# Mutating a nanobody against a MarR-type protein

The target is an HTH marR-type domain-containing protein, possibly just one domain of it. Its largely helical site offers a hydrophobic patch bordered by charged side chains.

Target sequence: MRRRMLAQLEPWGITPHHARALRCIGETDRARLRDVADRLRIAARSATEVVDALQEKGLVTREPDPLDRRATLVSPTEDGRRLVEAIDAARAERNAEFFGALTAQDRATLHRILGSLPVE

Starting nanobody: QLQLQESGPGLVKPSETLSLTCTVSGGSITEFGYHWGWIRQPPGKGLEWIGHILLGILASYNPSLENRVTISVDTSKNQFSLKLSSVTAADTAVYYCARLRSARREIAHRGQGTLVTVSS

Structure prediction before any mutation:
């Protein structure tokens, strides 16, 4: 399966920005919205907007922090976790394909270069 | 109103591939909160979940069928499809396409169904 997954998500309105934010939320588990903004290096308003979009898409949920009702915790849904896993798997697969192709070309080039040198 | 309509051959020979298409009208296949799936009812039996797909890329299949089933989405045609390979007489059933709620896999909308008979 050599398809670019993010392009396949475009009809659903899921952009690379949404995917990065979702992955960040999945890595942190019950992240504060402020921490999401800090990790993504974006303004607090921008973090709110992307989390709003992800929540509307059913990929994350929000809840008040039980220890601080003024703070908001963000967590992925089951659908959100599945999407992150698929994105990570597709990136790993594409990276392996890319480096495999370069390895074949690089191997041919190295063969020519090494054919003119002593082997020790 | 959202409508789902199954189409495809009603007779399939043993060992061949059963192929059905569901055309969605009155709504968009890219609407969030839903999975798109296939269910069947063999003669004299209850409904059996075949599988469903989220975002055109995240398929889940009944373990008893997963080696033979593929569900795919064509967002440009507002359609999704079923392919079930290597059919036998046991695959004779009324096949329904459906829109399922993500959280509970509950049928939100269902087509009228189409009988597919597997016979030589």

All structures and binding outcomes here are computed predictions, not measurements. Numbering is sequential along each chain. Mutated residues belong to the binder, and the residues they touch to the target.

Initially, the binder's CDR2 loop covers target Met5, Leu9, Trp12, Ile14 and Leu83 and reaches Asp79 and Arg82. Each step mutates the parent, the best design so far.

1. True or false: p.Thr30Arg + p.Leu55Phe + p.Ala59Thr + p.Ser102Tyr hardly changes binding? Thr30 touches Pro11 and Trp12, and Leu55 touches Leu9, Trp12, Ile14 and Leu83. Ala59's backbone hydrogen-bonds to Arg82, and Ser102 to Asp79.

Prediction: False; binding improves, and this becomes the parent. Arg30 keeps Pro11, Phe55 meets Trp12, Ile14 and Leu59, Thr59 retains the backbone bond, and Tyr102 bonds to Gly58's backbone. Binder His35 gains a hydrogen bond to Asp79, and binder Arg105 a salt bridge with Glu78. Aromatic packing and polar pairing may both contribute.

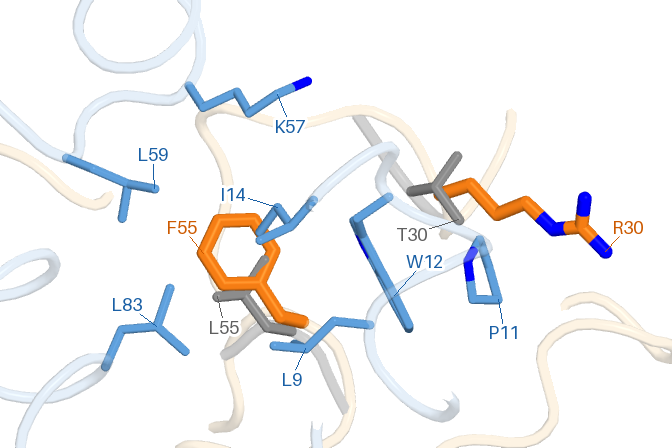
Mutations p.Leu55Phe and p.Thr30Arg (old side chains gray, new orange) near target Pro11, Trp12 and Ile14 (blue). Each close-up shows one of several predicted models, with close polar atoms joined by dashes; the text follows the consensus of the predictions, so the two can differ.

2. Would p.Arg30Gly + p.Phe55Ser + p.Ser60Gly + p.Tyr102Phe hurt binding? Arg30 touches Pro11, Phe55 covers the Trp12 patch, Ser60 grazes Arg82, and Tyr102 bonds to Gly58.

Prediction: Yes, badly, so the parent stays. No reliable pose emerges, perhaps partly because small, polar serine cannot replace a ring against hydrophobic side chains.

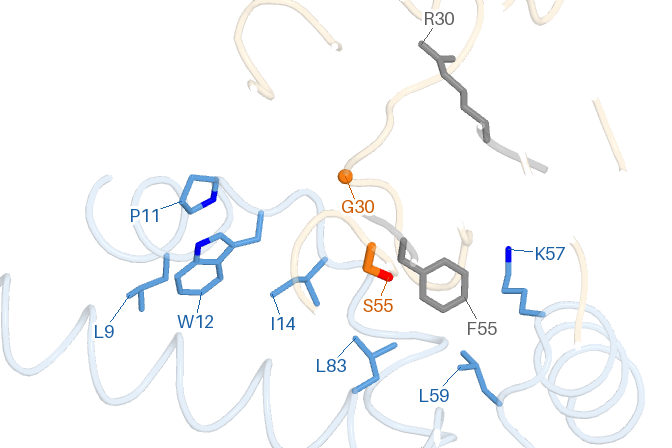
Mutations p.Phe55Ser and p.Arg30Gly with target Pro11, Trp12 and Ile14.

3. What verdict describes the binding consequence of p.Phe32Gly? Phe32, in CDR1, rests against Lys57.

Prediction: Improvement. The mutation carries forward. Gly32 makes a backbone hydrogen bond to Glu56, and binder Phe55 one to Trp12, though binder Arg105 loses its salt bridge. Removing the ring probably lets the backbone approach the target.

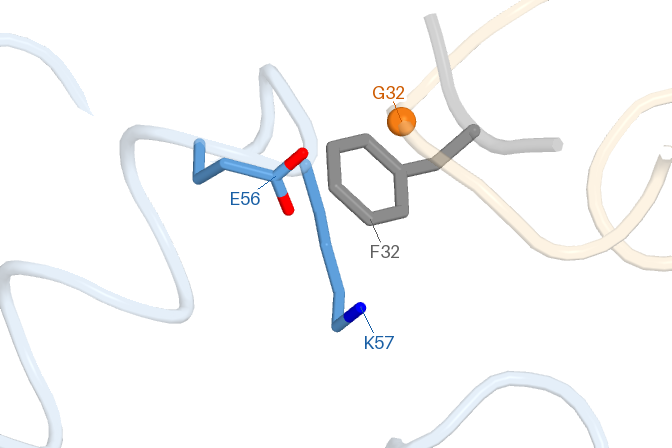
Mutation p.Phe32Gly with target Glu56 and Lys57.

4. What affinity change is expected from p.His35Tyr + p.Gly56Asn + p.Thr59Pro + p.Tyr102Ser? His35 bonds to Asp79, Gly56 grazes Trp12, Thr59 bonds to Arg82, and Tyr102 now lacks a steady partner.

Prediction: A large decrease. In a shifted pose, Tyr35 and Ser102 bond to the backbones of Lys57 and Glu56, Asn56 meets Trp12, and Pro59 keeps Arg82. Losing the Asp79 bond and both backbone bonds from step 3 may outweigh these gains.

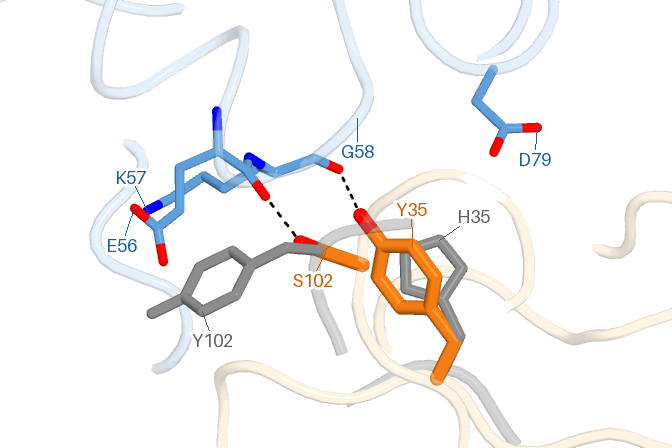
Mutations p.Tyr102Ser and p.His35Tyr with target Glu56, Lys57 and Asp79, the parent overlaid on the new pose.

5. True or false: p.Ile29Val + p.Arg30Leu + p.Gly32Ser + p.Tyr102Phe leaves binding much the same? Ile29 brushes Trp12, Arg30 touches Pro11, Gly32 bonds to Glu56, and Tyr102 has no stable contact.

Prediction: False; binding deteriorates sharply. The binder cannot be placed with confidence. The three CDR1 mutations may disturb that loop's fit.

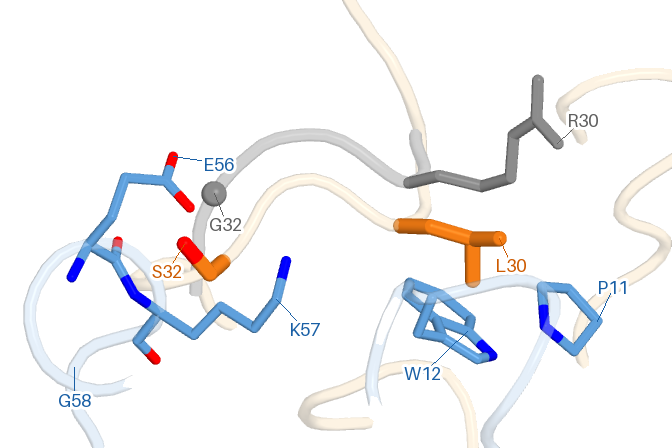
Mutations p.Gly32Ser and p.Arg30Leu on the parent's pose, with target Pro11 and Glu56.

6. Would p.Arg30Ser + p.Leu54Val + p.Phe55His + p.Gly56Asp weaken binding? Arg30 touches Pro11, Leu54 touches Asp79, Phe55 contacts Trp12, Ile14, Lys57 and Leu59, and Gly56 grazes Trp12.

Prediction: Yes, greatly. No dependable pose results. Histidine and aspartate are plausibly costly to pull out of water onto a hydrophobic patch.

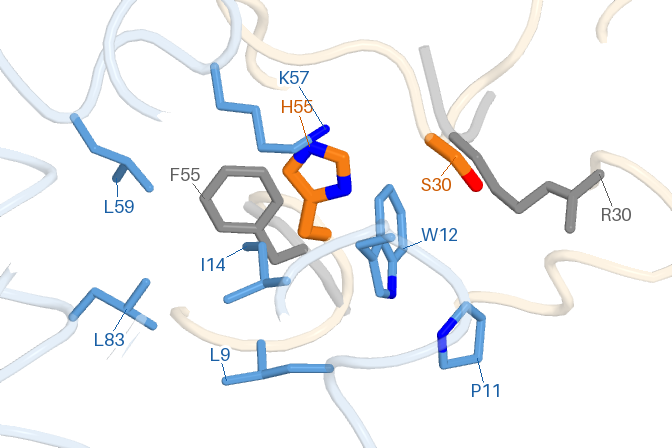
Mutations p.Phe55His and p.Arg30Ser on the parent's pose, with target Pro11, Trp12 and Ile14.

7. What does p.Arg30Ile + p.His35Met + p.Phe55Leu + p.Ser60Thr mean for binding? The old residues meet Pro11, Asp79, the Trp12 patch and, faintly, Arg82, respectively.

Prediction: Decline. It is steep, and the pose is uncertain. Methionine cannot donate histidine's hydrogen bond and leucine offers less surface than phenylalanine; either could matter.

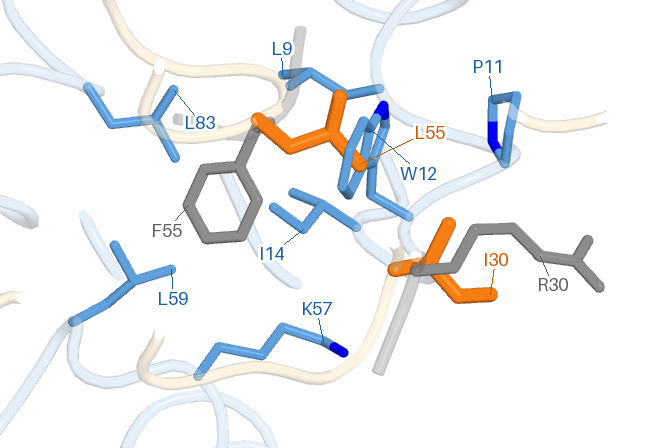
Mutations p.Phe55Leu and p.Arg30Ile on the parent's pose, with target Pro11, Trp12 and Ile14.

8. How should affinity change with p.Arg30Thr + p.Gly32Phe + p.His35Tyr + p.Gly56Asn? Arg30 touches Pro11, Gly32 bonds to Glu56, His35 bonds to Asp79, and Gly56 brushes Trp12.

Prediction: A large decrease, with no trustworthy pose. Restoring Phe32 reverses step 3, which probably contributes.

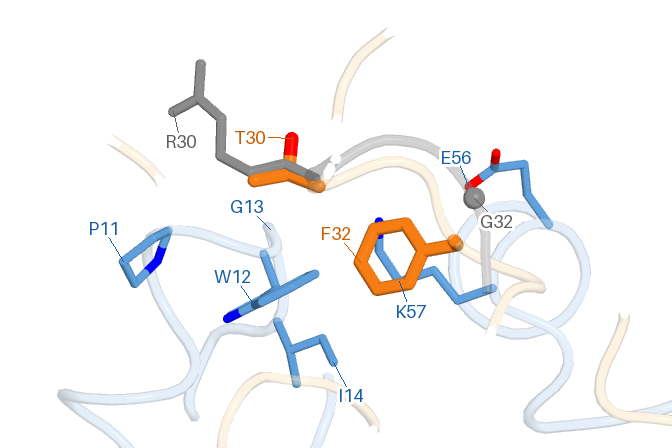
Mutations p.Arg30Thr and p.Gly32Phe on the parent's pose, with target Pro11, Glu56 and Lys57.

9. True or false: p.Ser60Thr changes binding very little? Ser60, in CDR2, only skims Arg82.

Prediction: True, and the parent stays. Thr60 hydrogen-bonds to Arg82, but that may merely replace a bond to water.

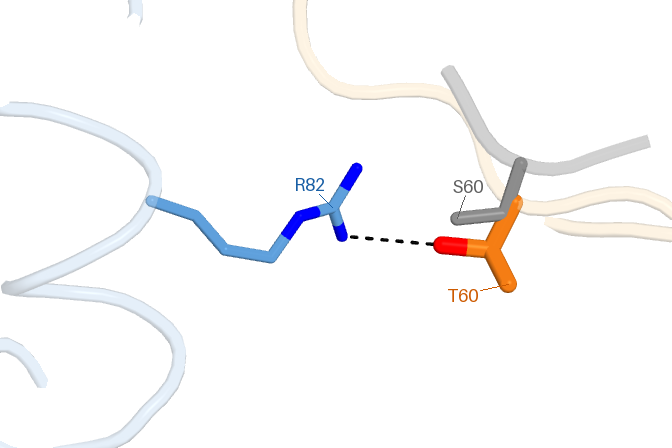
Mutation p.Ser60Thr with target Arg82.

10. Would p.Gly32Phe + p.His35Tyr + p.Thr59Pro + p.Tyr102Ser hurt binding? The first three positions hydrogen-bond to Glu56, Asp79 and Arg82, respectively; Tyr102 has no steady partner.

Prediction: Yes, severely. Without a reliable pose the cause is unclear, though larger rings at 32 and 35 may crowd the interface.

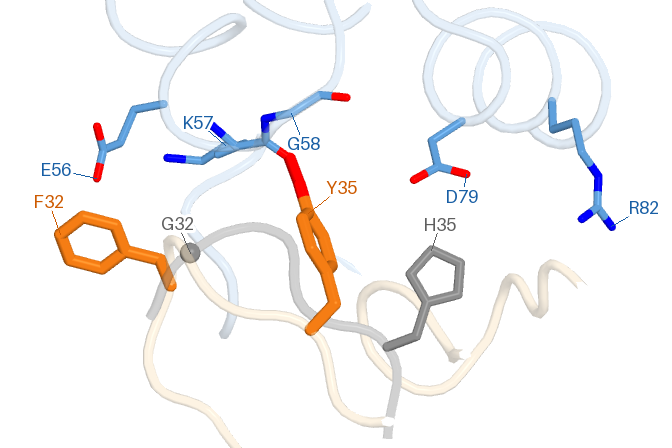
Mutations p.Gly32Phe and p.His35Tyr with target Glu56, Lys57 and Asp79.

11. Which word sums up the effect of p.Ser60Tyr on binding? Ser60 lightly touches Arg82.

Prediction: None. The parent stays. Tyr60 bonds to Asp79 and leans on Arg82. Elsewhere in the binder, Tyr102 meets Gly58 and Arg105 pairs with Asp79, while Gly32 loses Glu56. Gains and losses seem roughly to cancel.

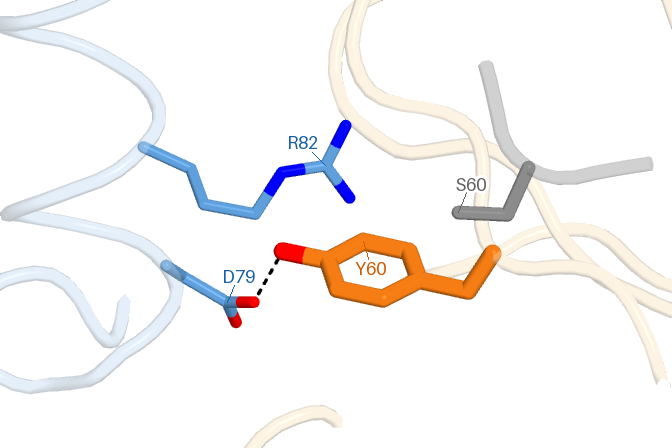
Mutation p.Ser60Tyr with target Asp79 and Arg82.

12. What affinity change is expected from p.Arg30Asp + p.Gly32Phe + p.Phe55Leu + p.Tyr102Ala? Arg30 touches Pro11, Gly32 bonds to Glu56, Phe55 covers the Trp12 patch, and Tyr102 lacks a lasting contact.

Prediction: A large decrease, leaving the pose unresolved. Added bulk at 32 and reduced packing at 55 are plausible causes.

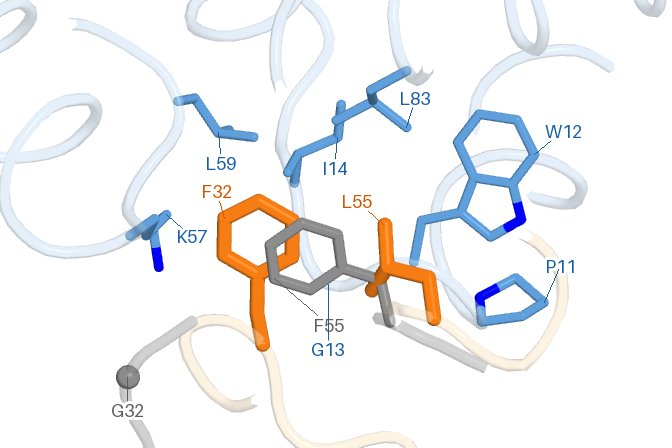
Mutations p.Phe55Leu and p.Gly32Phe with target Trp12, Ile14 and Lys57.

13. True or false: p.Glu31Gly barely affects binding? Glu31, in CDR1, makes no consistent target contact.

Prediction: False; binding deteriorates greatly. Gly31 also lacks a partner, and binder Gly32 loses its Glu56 bond. Step 11 tolerates that loss, so contacts alone do not explain this. Adjacent glycines may make the loop too flexible.

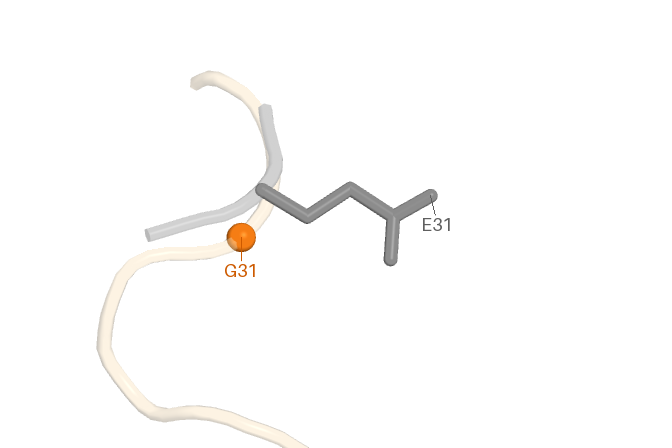
Mutation p.Glu31Gly, with no target residue near enough to draw.

14. Would p.His35Lys + p.Gly56Leu + p.Ile57Phe + p.Ser60Thr weaken binding? His35 bonds to Asp79, Gly56 grazes Trp12, Ile57 lies against Met5 and Leu9, and Ser60 skims Arg82.

Prediction: No, it should help, and this becomes the parent. The pose shifts: Lys35 forms a salt bridge with Asp79, Leu56 rests on Trp12, Phe57 covers Met5 and Leu9, and Thr60 bonds to Asp79 while touching Glu78 and Arg82. Elsewhere in the binder, His52 bonds to Asp79, Phe55 reaches Leu9 and Tyr102 meets Lys57, while step 3's backbone bonds and Val73's contact with Trp12 disappear. Charge pairing and fuller hydrophobic coverage probably compensate, though no single mutation can be credited.

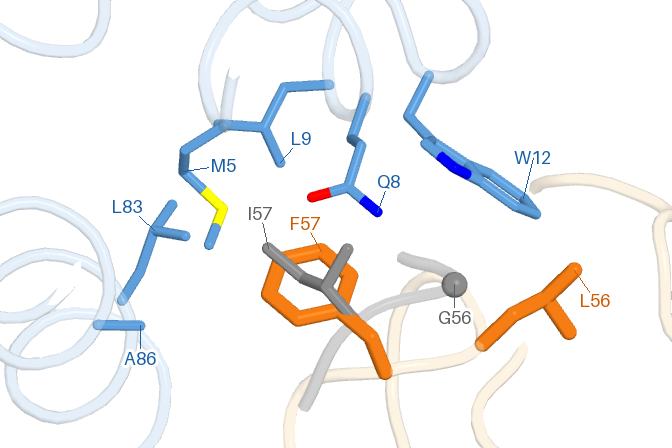
Mutations p.Ile57Phe and p.Gly56Leu with target Met5, Leu9 and Trp12.

15. What follows for binding from p.Tyr102Gly? Tyr102, in CDR3, lies against Lys57.

Prediction: Decline. The drop is large, and Gly102 merely brushes Gly58. The ring probably supplies useful packing along lysine's hydrocarbon stem, and glycine may also loosen the loop.

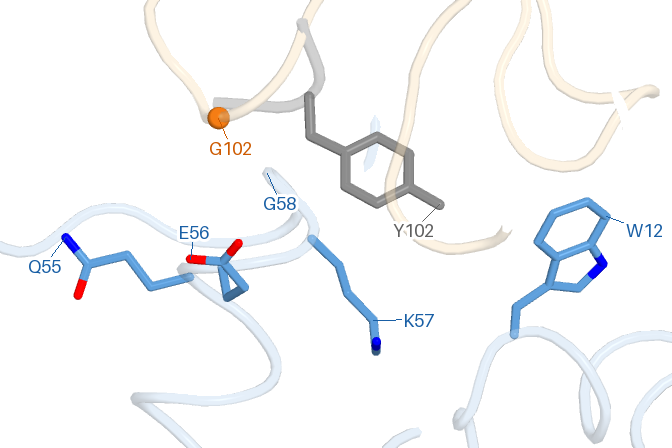
Mutation p.Tyr102Gly with target Lys57 and Gly58.

16. How should affinity change with p.Lys35His + p.His52Arg + p.Phe55Ile + p.Leu58Val? Lys35 and His52 engage Asp79, Phe55 covers Leu9, Trp12 and Ile14, and Leu58 touches Arg82 and Leu83.

Prediction: A large decrease, with no convincing pose. The mutations may disrupt the network around Asp79 while thinning hydrophobic contact.

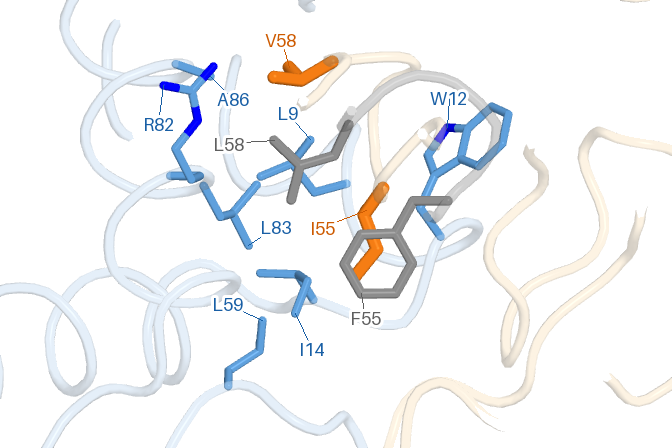
Mutations p.Phe55Ile and p.Leu58Val with target Trp12, Arg82 and Leu83.

17. True or false: p.Lys35Met + p.Leu56Asp + p.Phe57Ile + p.Tyr102Gly makes little difference to binding? Lys35 pairs with Asp79, Leu56 touches Trp12, Phe57 covers Met5 and Leu9, and Tyr102 meets Lys57.

Prediction: False; binding deteriorates sharply and the pose is uncertain. Gly102 is harmful alone, and removing the salt bridge while putting a charge beside Trp12 probably adds to the cost.

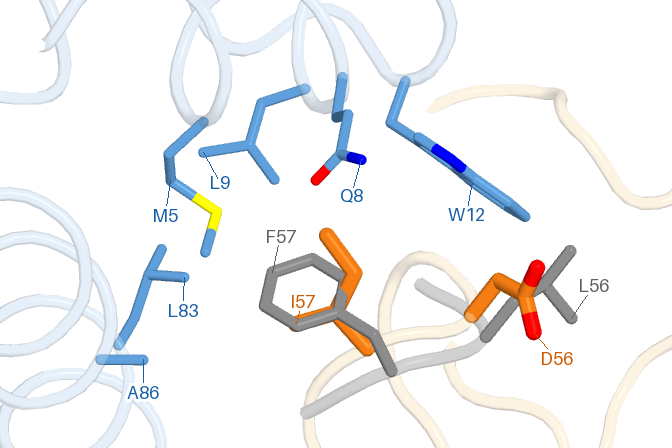
Mutations p.Phe57Ile and p.Leu56Asp with target Met5, Leu9 and Trp12.

The best design comes from step 14 and carries the mutations of steps 1, 3 and 14. It is predicted to bind far better than the start, with moderate confidence in its interface.

Final nanobody: QLQLQESGPGLVKPSETLSLTCTVSGGSIREGGYKWGWIRQPPGKGLEWIGHILFLFLTTYNPSLENRVTISVDTSKNQFSLKLSSVTAADTAVYYCARLRYARREIAHRGQGTLVTVSS

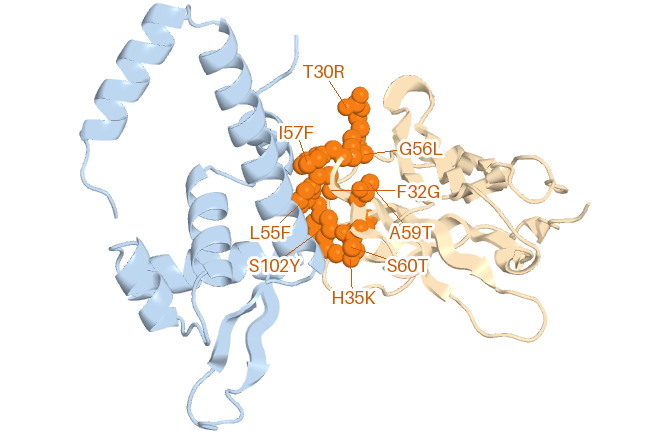
The final complex, with the target pale blue, the binder pale orange and side chains that differ from the start as orange spheres.

The predictions favor a hydrophobic CDR2, with binder Phe55, Leu56, Phe57 and Leu58 covering target Met5, Leu9, Trp12, Ile14 and Leu83. Target Asp79 suits a positive charge and hydrogen-bond donors, supplied by binder Lys35, His52 and Thr60, while the backbone at binder position 59 holds target Arg82. Glycine at binder position 32 and tyrosine at 102 are also favored, whereas position 60 tolerates serine, threonine or tyrosine. The predictions argue against glycine at 31 or 102. Less certainly, since those mutations come in groups, they disfavor smaller or polar residues at 55, aspartate or asparagine at 56, and tyrosine or methionine at 35.